# Mutating a minibinder against an immunity 50 family protein from Hafniaceae

Target sequence: MWFKFATFNEKVKFMFNNEFPLDMVEFENFIFYARSSLSLVFNTHTVPQVYPDKWNKNEFNALTIKLDFYDIIMFSCNGNTLGFECTPIIESTKDETSLTIIKNGFNLKIKSKTMSIGEISPYLDERWIK

Starting binder sequence: MSEKAKELMKELKKVSRQNKLLHERIVHVIEEEDDAKFAAGLITVILEDFGETSEEMKELVKQIEEAG

Predicted structure:
Amino acid sequence: MWFKFATFNEKVKFMFNNEFPLDMVEFENFIFYARSSLSLVFNTHTVPQVYPDKWNKNEFNALTIKLDFYDIIMFSCNGNTLGFECTPIIESTKDETSLTIIKNGFNLKIKSKTMSIGEISPYLDERWIK
Amino acid sequence: MSEKAKELMKELKKVSRQNKLLHERIVHVIEEEDDAKFAAGLITVILEDFGETSEEMKELVKQIEEAG
Repeated sequence: MWFKFATFNEKVKFMFNNEFPLDMVEFENFIFYARSSLSLVFNTHTVPQVYPDKWNKNEFNALTIKLDFYDIIMFSCNGNTLGFECTPIIESTKDETSLTIIKNGFNLKIKSKTMSIGEISPYLDERWIK
Repeated sequence: MSEKAKELMKELKKVSRQNKLLHERIVHVIEEEDDAKFAAGLITVILEDFGETSEEMKELVKQIEEAG
């Protein structure tokens, strides 16, 4: 499980009954912050089994998920295009997490001491409506 | 102390650091979630992790004693 050592992984565990493979997600953006942190945002069409009742106020068929990396050990990025579908390769221990995305000449690699599960938000992807 | 016990002590230290985060995880749920049933589900998952961590620590302590 890619989220086994992630901070705040209870959202993924509970919402998806430990079955969230982070496959074929849309890579939306990343931001490298001061103080050695980096955030990645992905979009997925994997619908959760359990979610807050307030999500039912609006139709949704997709989620935005934020992954936050802290205490960056290594970061490299080469390429000029985002918004593609990918399956990030995440490898974790109690001490370290790495993430790799390689797609059509785009190459992003992160190594950090920790990774956190950030905000998970529903939205309606109109590309998938009927 | 044996080399085995030293490695087990290091592992116990790593596992015990996870307990430092339990308070922050619960506080985060309380502050961020306004759906009581959903929040209870999240806290239940966090408490299960605490139980697993506690049992792992007990097993490591037993192994340390045996490795002596």

Every structure here is a model, and every binding outcome is predicted from those models rather than measured.

## Step 1: K to Y at position 14 and I to Y at position 46

These mutations, in binder helices 1 and 3, are computed to be unfavorable. In the parent sequence, K14 forms a salt bridge with target D95 and I46 rests against target E10. The double mutant cannot be placed reliably on the target, and either tyrosine could be responsible.

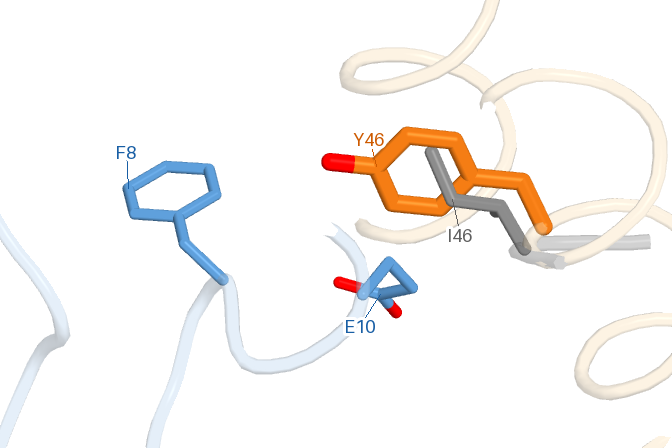
I to Y at position 46 near target F8 and E10, with the old side chain gray, the new one orange and target residues blue. Dashes in these pictures mark polar contacts in a single prediction; a bond that most other predictions lack is treated as absent in the text.

## Step 2: K to H at position 14 and I to K at position 46

Computed binding is about level with this pair, so the parent sequence stays. H14 gives up the bridge to target D95 and only grazes target K94, which loses its bridge to binder E56. K46 gains a salt bridge to target E10 and a hydrogen bond to N9, but lies near the like-charged K13. Gains and losses may cancel.

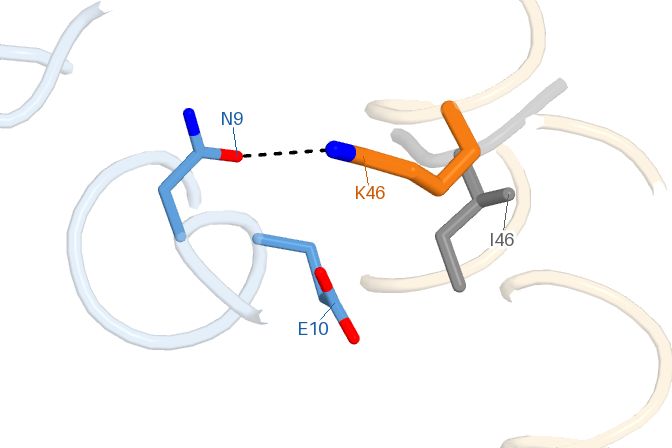
I to K at position 46, with target N9 and E10.

## Step 3: D to E at position 35

Lengthening this acidic loop residue leaves the ranking essentially unchanged, and the mutation is not kept. D35 hydrogen-bonds to the backbone of target D53. E35 also reaches the K54 backbone and lies against P52, D53 and K54, though it remains near D53's negative charge. The added contacts bring no evident benefit here.

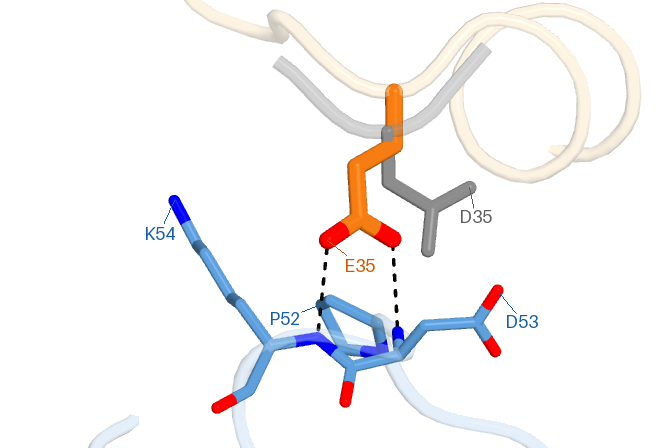
D to E at position 35, with target P52, D53 and K54.

## Step 4: E to I at position 24

Computed binding goes up sharply with this helix 2 mutation, which enters the parent sequence. Neither side chain touches the target consistently, and binder R25 and E56 lose contacts with target F8 and K94, respectively. The contacts do not explain the gain; isoleucine might help the binder's own helices pack.

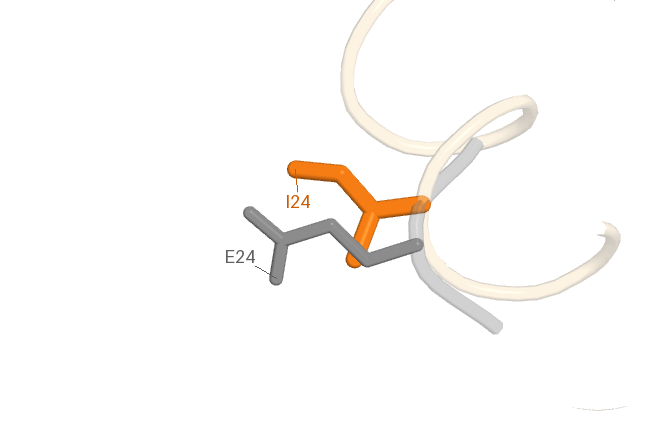
E to I at position 24, with no target residue near enough to draw.

## Step 5: R to F at position 25 and L to F at position 42

The variant with phenylalanines in helices 2 and 3 ranks far lower. F25 trades arginine's salt bridge to target E10 for packing against F8 and E10. F42 keeps leucine's contacts with target E10 and K11 but loses F14. New contacts elsewhere, including a bridge from binder E33 to target K11, do not compensate. Neither mutation can be singled out.

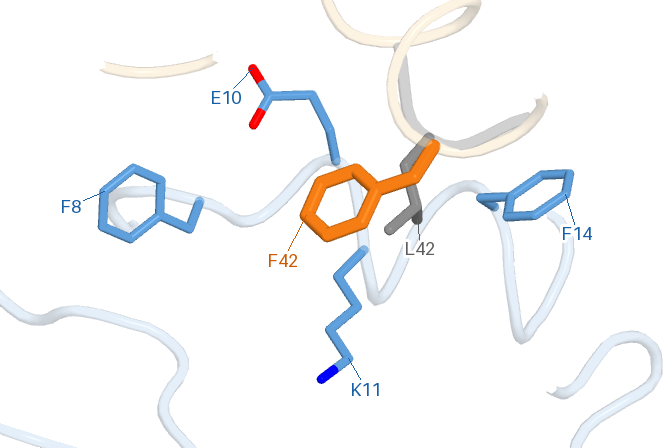
L to F at position 42, with target F8, E10, K11 and F14.

## Step 6: D to Y at position 35

Tyrosine in this loop is computed to be strongly unfavorable. In the current parent sequence, D35 touches target P52 and hydrogen-bonds to the D53 backbone. Y35 merely leans on D53, suggesting that a ring cannot replace a carboxylate that accepts a backbone hydrogen bond.

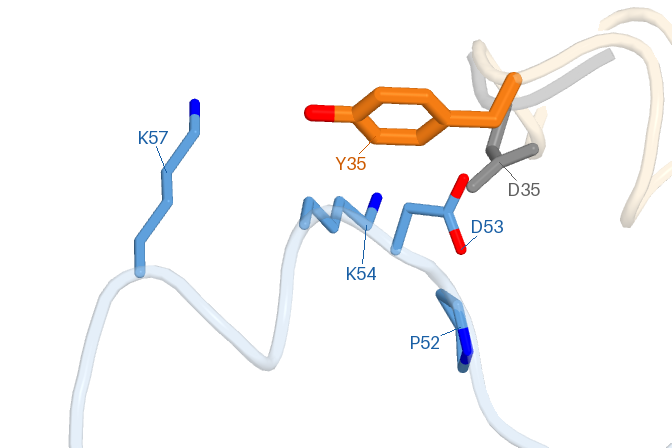
D to Y at position 35, with target P52, D53, K54 and K57.

## Step 7: D to N at position 35

With the neutral amide, computed binding goes down steeply. N35 still hydrogen-bonds to target D53, but the backbone bond and the P52 contact disappear, as does the salt bridge from binder D34 to target K54. Since asparagine is about the size of aspartate, the negative charge probably matters, despite the acidic target residue nearby.

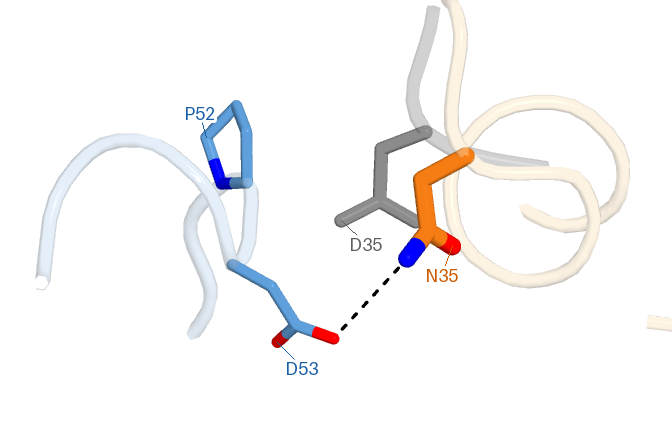
D to N at position 35, with target P52 and D53.

## Step 8: G to N at position 41

Adding a side chain here in helix 3 ranks lower. G41 only brushes target F14, whereas N41 presses against it. Binder V45 then loses target F14 and binder F38 loses target V50, although helix 2 gains contacts with target F8 and E10. Glycine may leave the room that helix 3 needs to sit close.

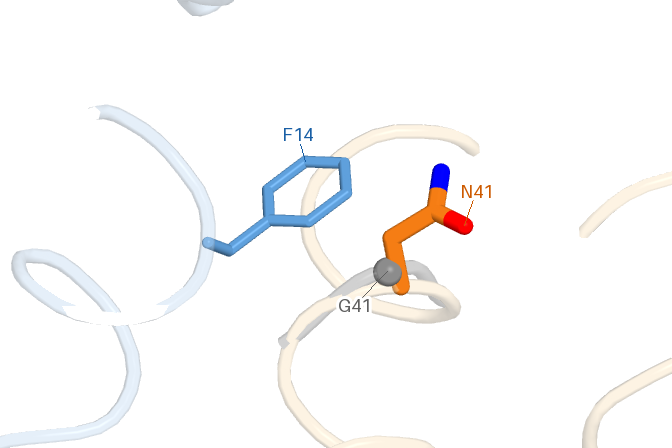
G to N at position 41, with target F14.

## Step 9: V to L at position 45

Computed binding goes down with this larger helix 3 residue. V45 contacts target E10, K13 and F14, while L45 lets go of E10. Binder D34 gains packing against target K54, but the compact valine seems to fit this stretch of target helix better.

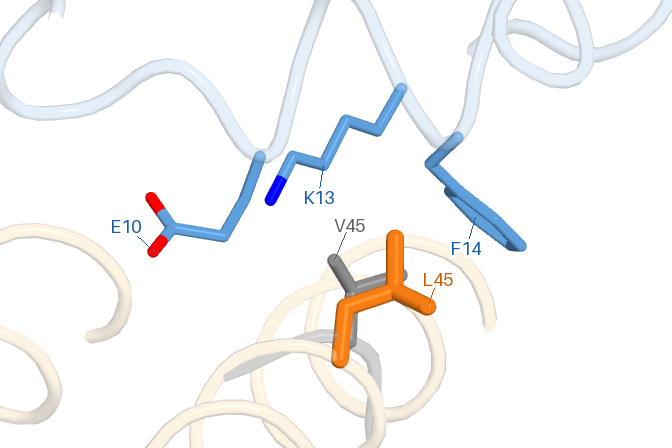
V to L at position 45, with target E10, K13 and F14.

## Step 10: I to F at position 46

Phenylalanine here ranks much lower. I46 sits against target E10, but with F46 the complex has no dependable arrangement. Together with the tyrosine variant in step 1, this suggests that a rigid ring fits poorly where a flexible lysine appeared tolerable.

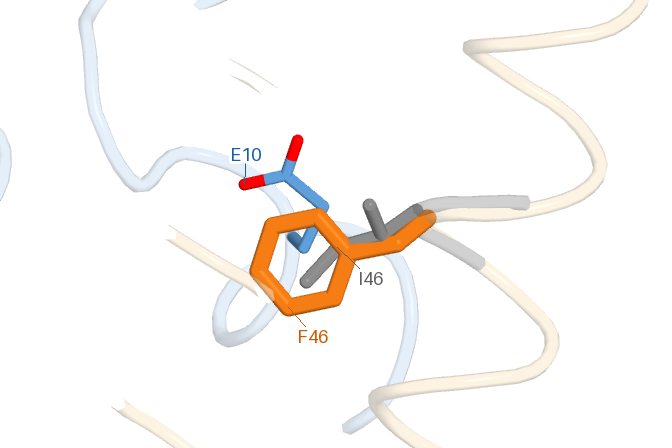
I to F at position 46, with target E10.

## Step 11: F to V at position 38

Shrinking this helix 3 residue is computed to be highly unfavorable. F38 spans a largely hydrophobic patch made of target F14, M15, V50, Y51 and P52. V38 reaches only P52, and binder L42 loses target K11. Valine is probably too small to cover the patch.

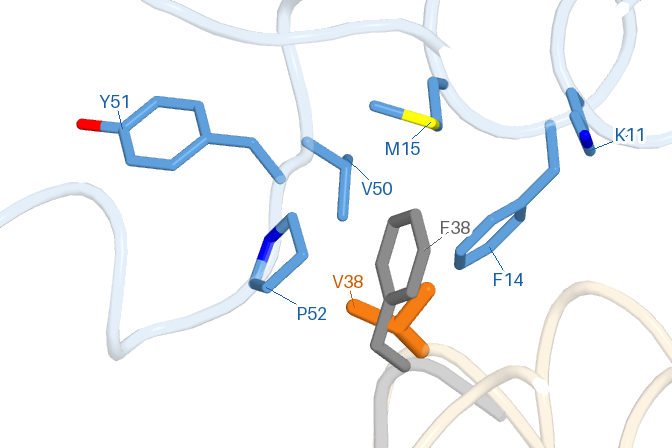
F to V at position 38, with target K11, F14, M15, V50, Y51 and P52.

## Step 12: E to R at position 33

Reversing this loop charge sends computed binding far down. E33 lies at the edge of contact with target K11 and P52, and the R33 variant finds no trustworthy binding position. Repulsion from target K11 is a plausible cause, though the models cannot confirm it.

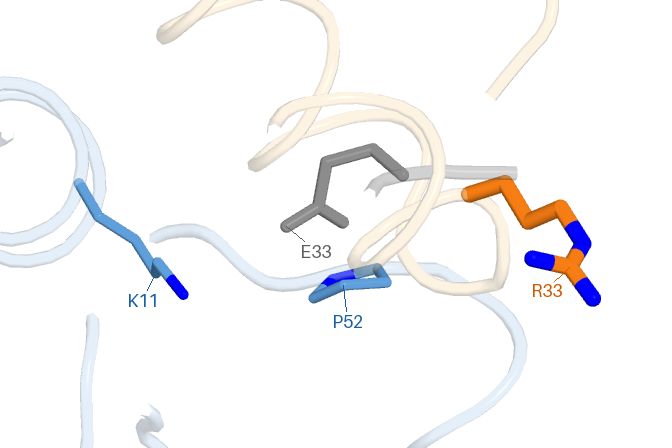
E to R at position 33, with the variant overlaid on the earlier design's pose near target K11 and P52.

## Step 13: L to I at position 42

This helix 3 mutation is computed to be favorable and is carried forward. Both isomers contact target E10, K11 and F14. What changes is the neighborhood: binder E33 now forms a salt bridge with target K11, and binder F38 packs against it too, although binder D49 approaches the like-charged target E10. The different branching may seat the helix better.

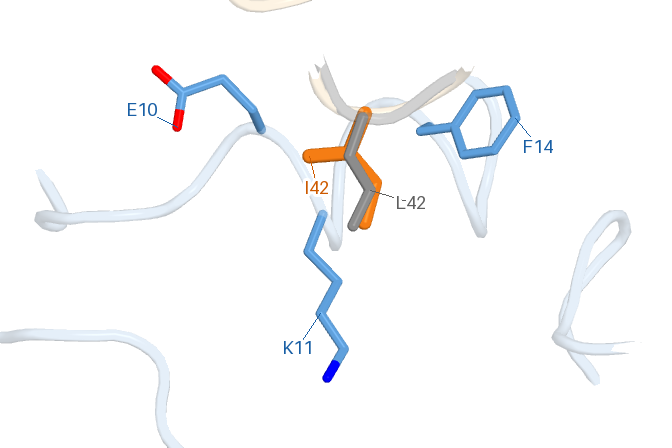
L to I at position 42, with target E10, K11 and F14.

## Step 14: H to E at position 28

The design with glutamate at this helix 2 site ranks lower. Both residues touch target F8, but binder E33 and F38 lose their hold on target K11, and binder I42 loses target F14. Histidine's ring may suit the aromatic F8 better and help keep the rest of the interface aligned.

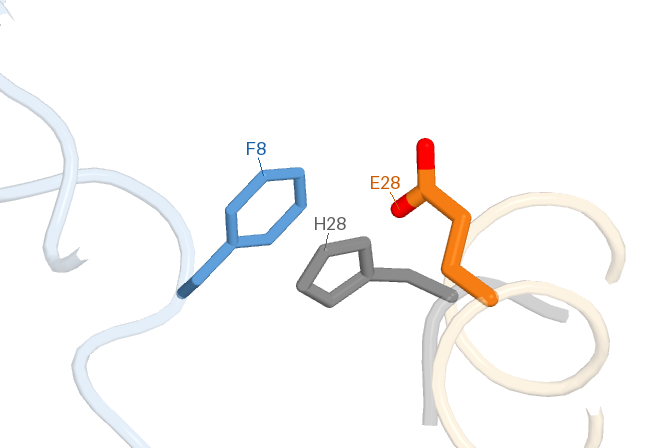
H to E at position 28, with target F8.

## Step 15: R to L at position 25 and D to E at position 35

Computed binding goes up with these mutations in helix 2 and the following loop, and both join the parent sequence. L25 exchanges the salt bridge to target E10 for nonpolar contact with F8. E35 keeps the bond to the target D53 backbone, adds one to the K54 backbone, and packs more broadly along that segment. E35 alone made little difference in step 3, but that was in another parent sequence, so the credit cannot be divided.

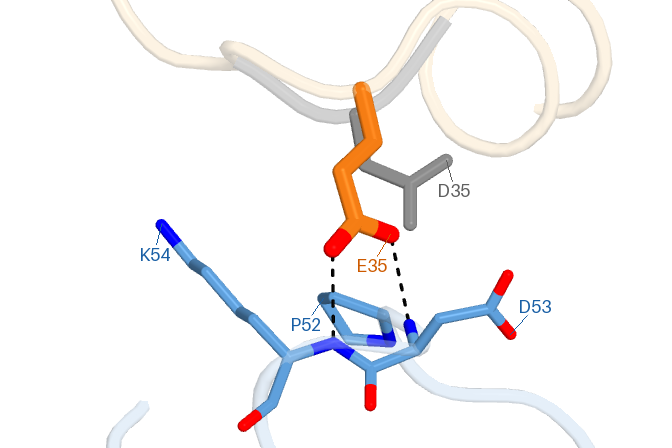
D to E at position 35, with target P52, D53 and K54.

## Step 16: F to W at position 38

The larger ring is computed to be unfavorable, and phenylalanine stays. W38 touches the same target residues as F38: K11, F14, M15, V50, Y51 and P52. The contacts therefore offer no explanation, though the patch may already be filled by phenylalanine.

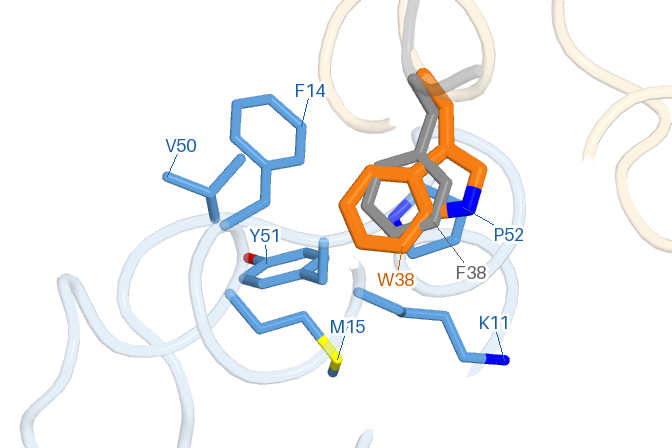
F to W at position 38, with target K11, F14, M15, V50, Y51 and P52.

## The final design and what the target wants

The best design comes from step 15 and carries E to I at position 24, R to L at position 25, D to E at position 35 and L to I at position 42. It ranks far higher than the start, and its interface is predicted with confidence.

Final binder sequence: MSEKAKELMKELKKVSRQNKLLHILIVHVIEEEDEAKFAAGIITVILEDFGETSEEMKELVKQIEEAG

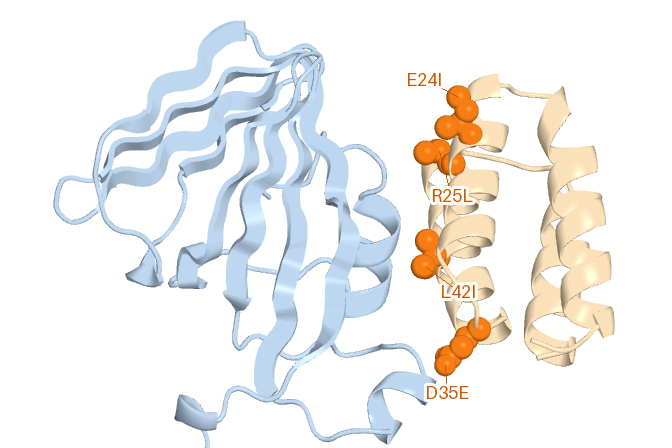
The whole final complex, with the target pale blue, the binder pale orange and side chains that differ from the start as orange spheres.

The predictions favor a closely fitted, nonpolar face on binder helix 3. F38 covers the target patch around F14, M15 and V50 to P52, while I42, V45 and I46 lie along target E10 to F14, and G41 leaves clearance. In helix 2, binder H28 and L25 meet target F8, though L25 was tested only alongside E35. Binder I24 brings a large computed gain without steady target contact.

Around this core, the models favor acidic side chains. Binder E33, D34 and D49 pair with target K11, K54 and K13, respectively, and a carboxylate at binder position 35 engages the target backbone around D53.

The predictions argue against a smaller or larger residue at binder position 38, extra bulk at 41 or 45, an aromatic ring at 46, glutamate at 28, a positive charge at 33 and loss of the acid at 35.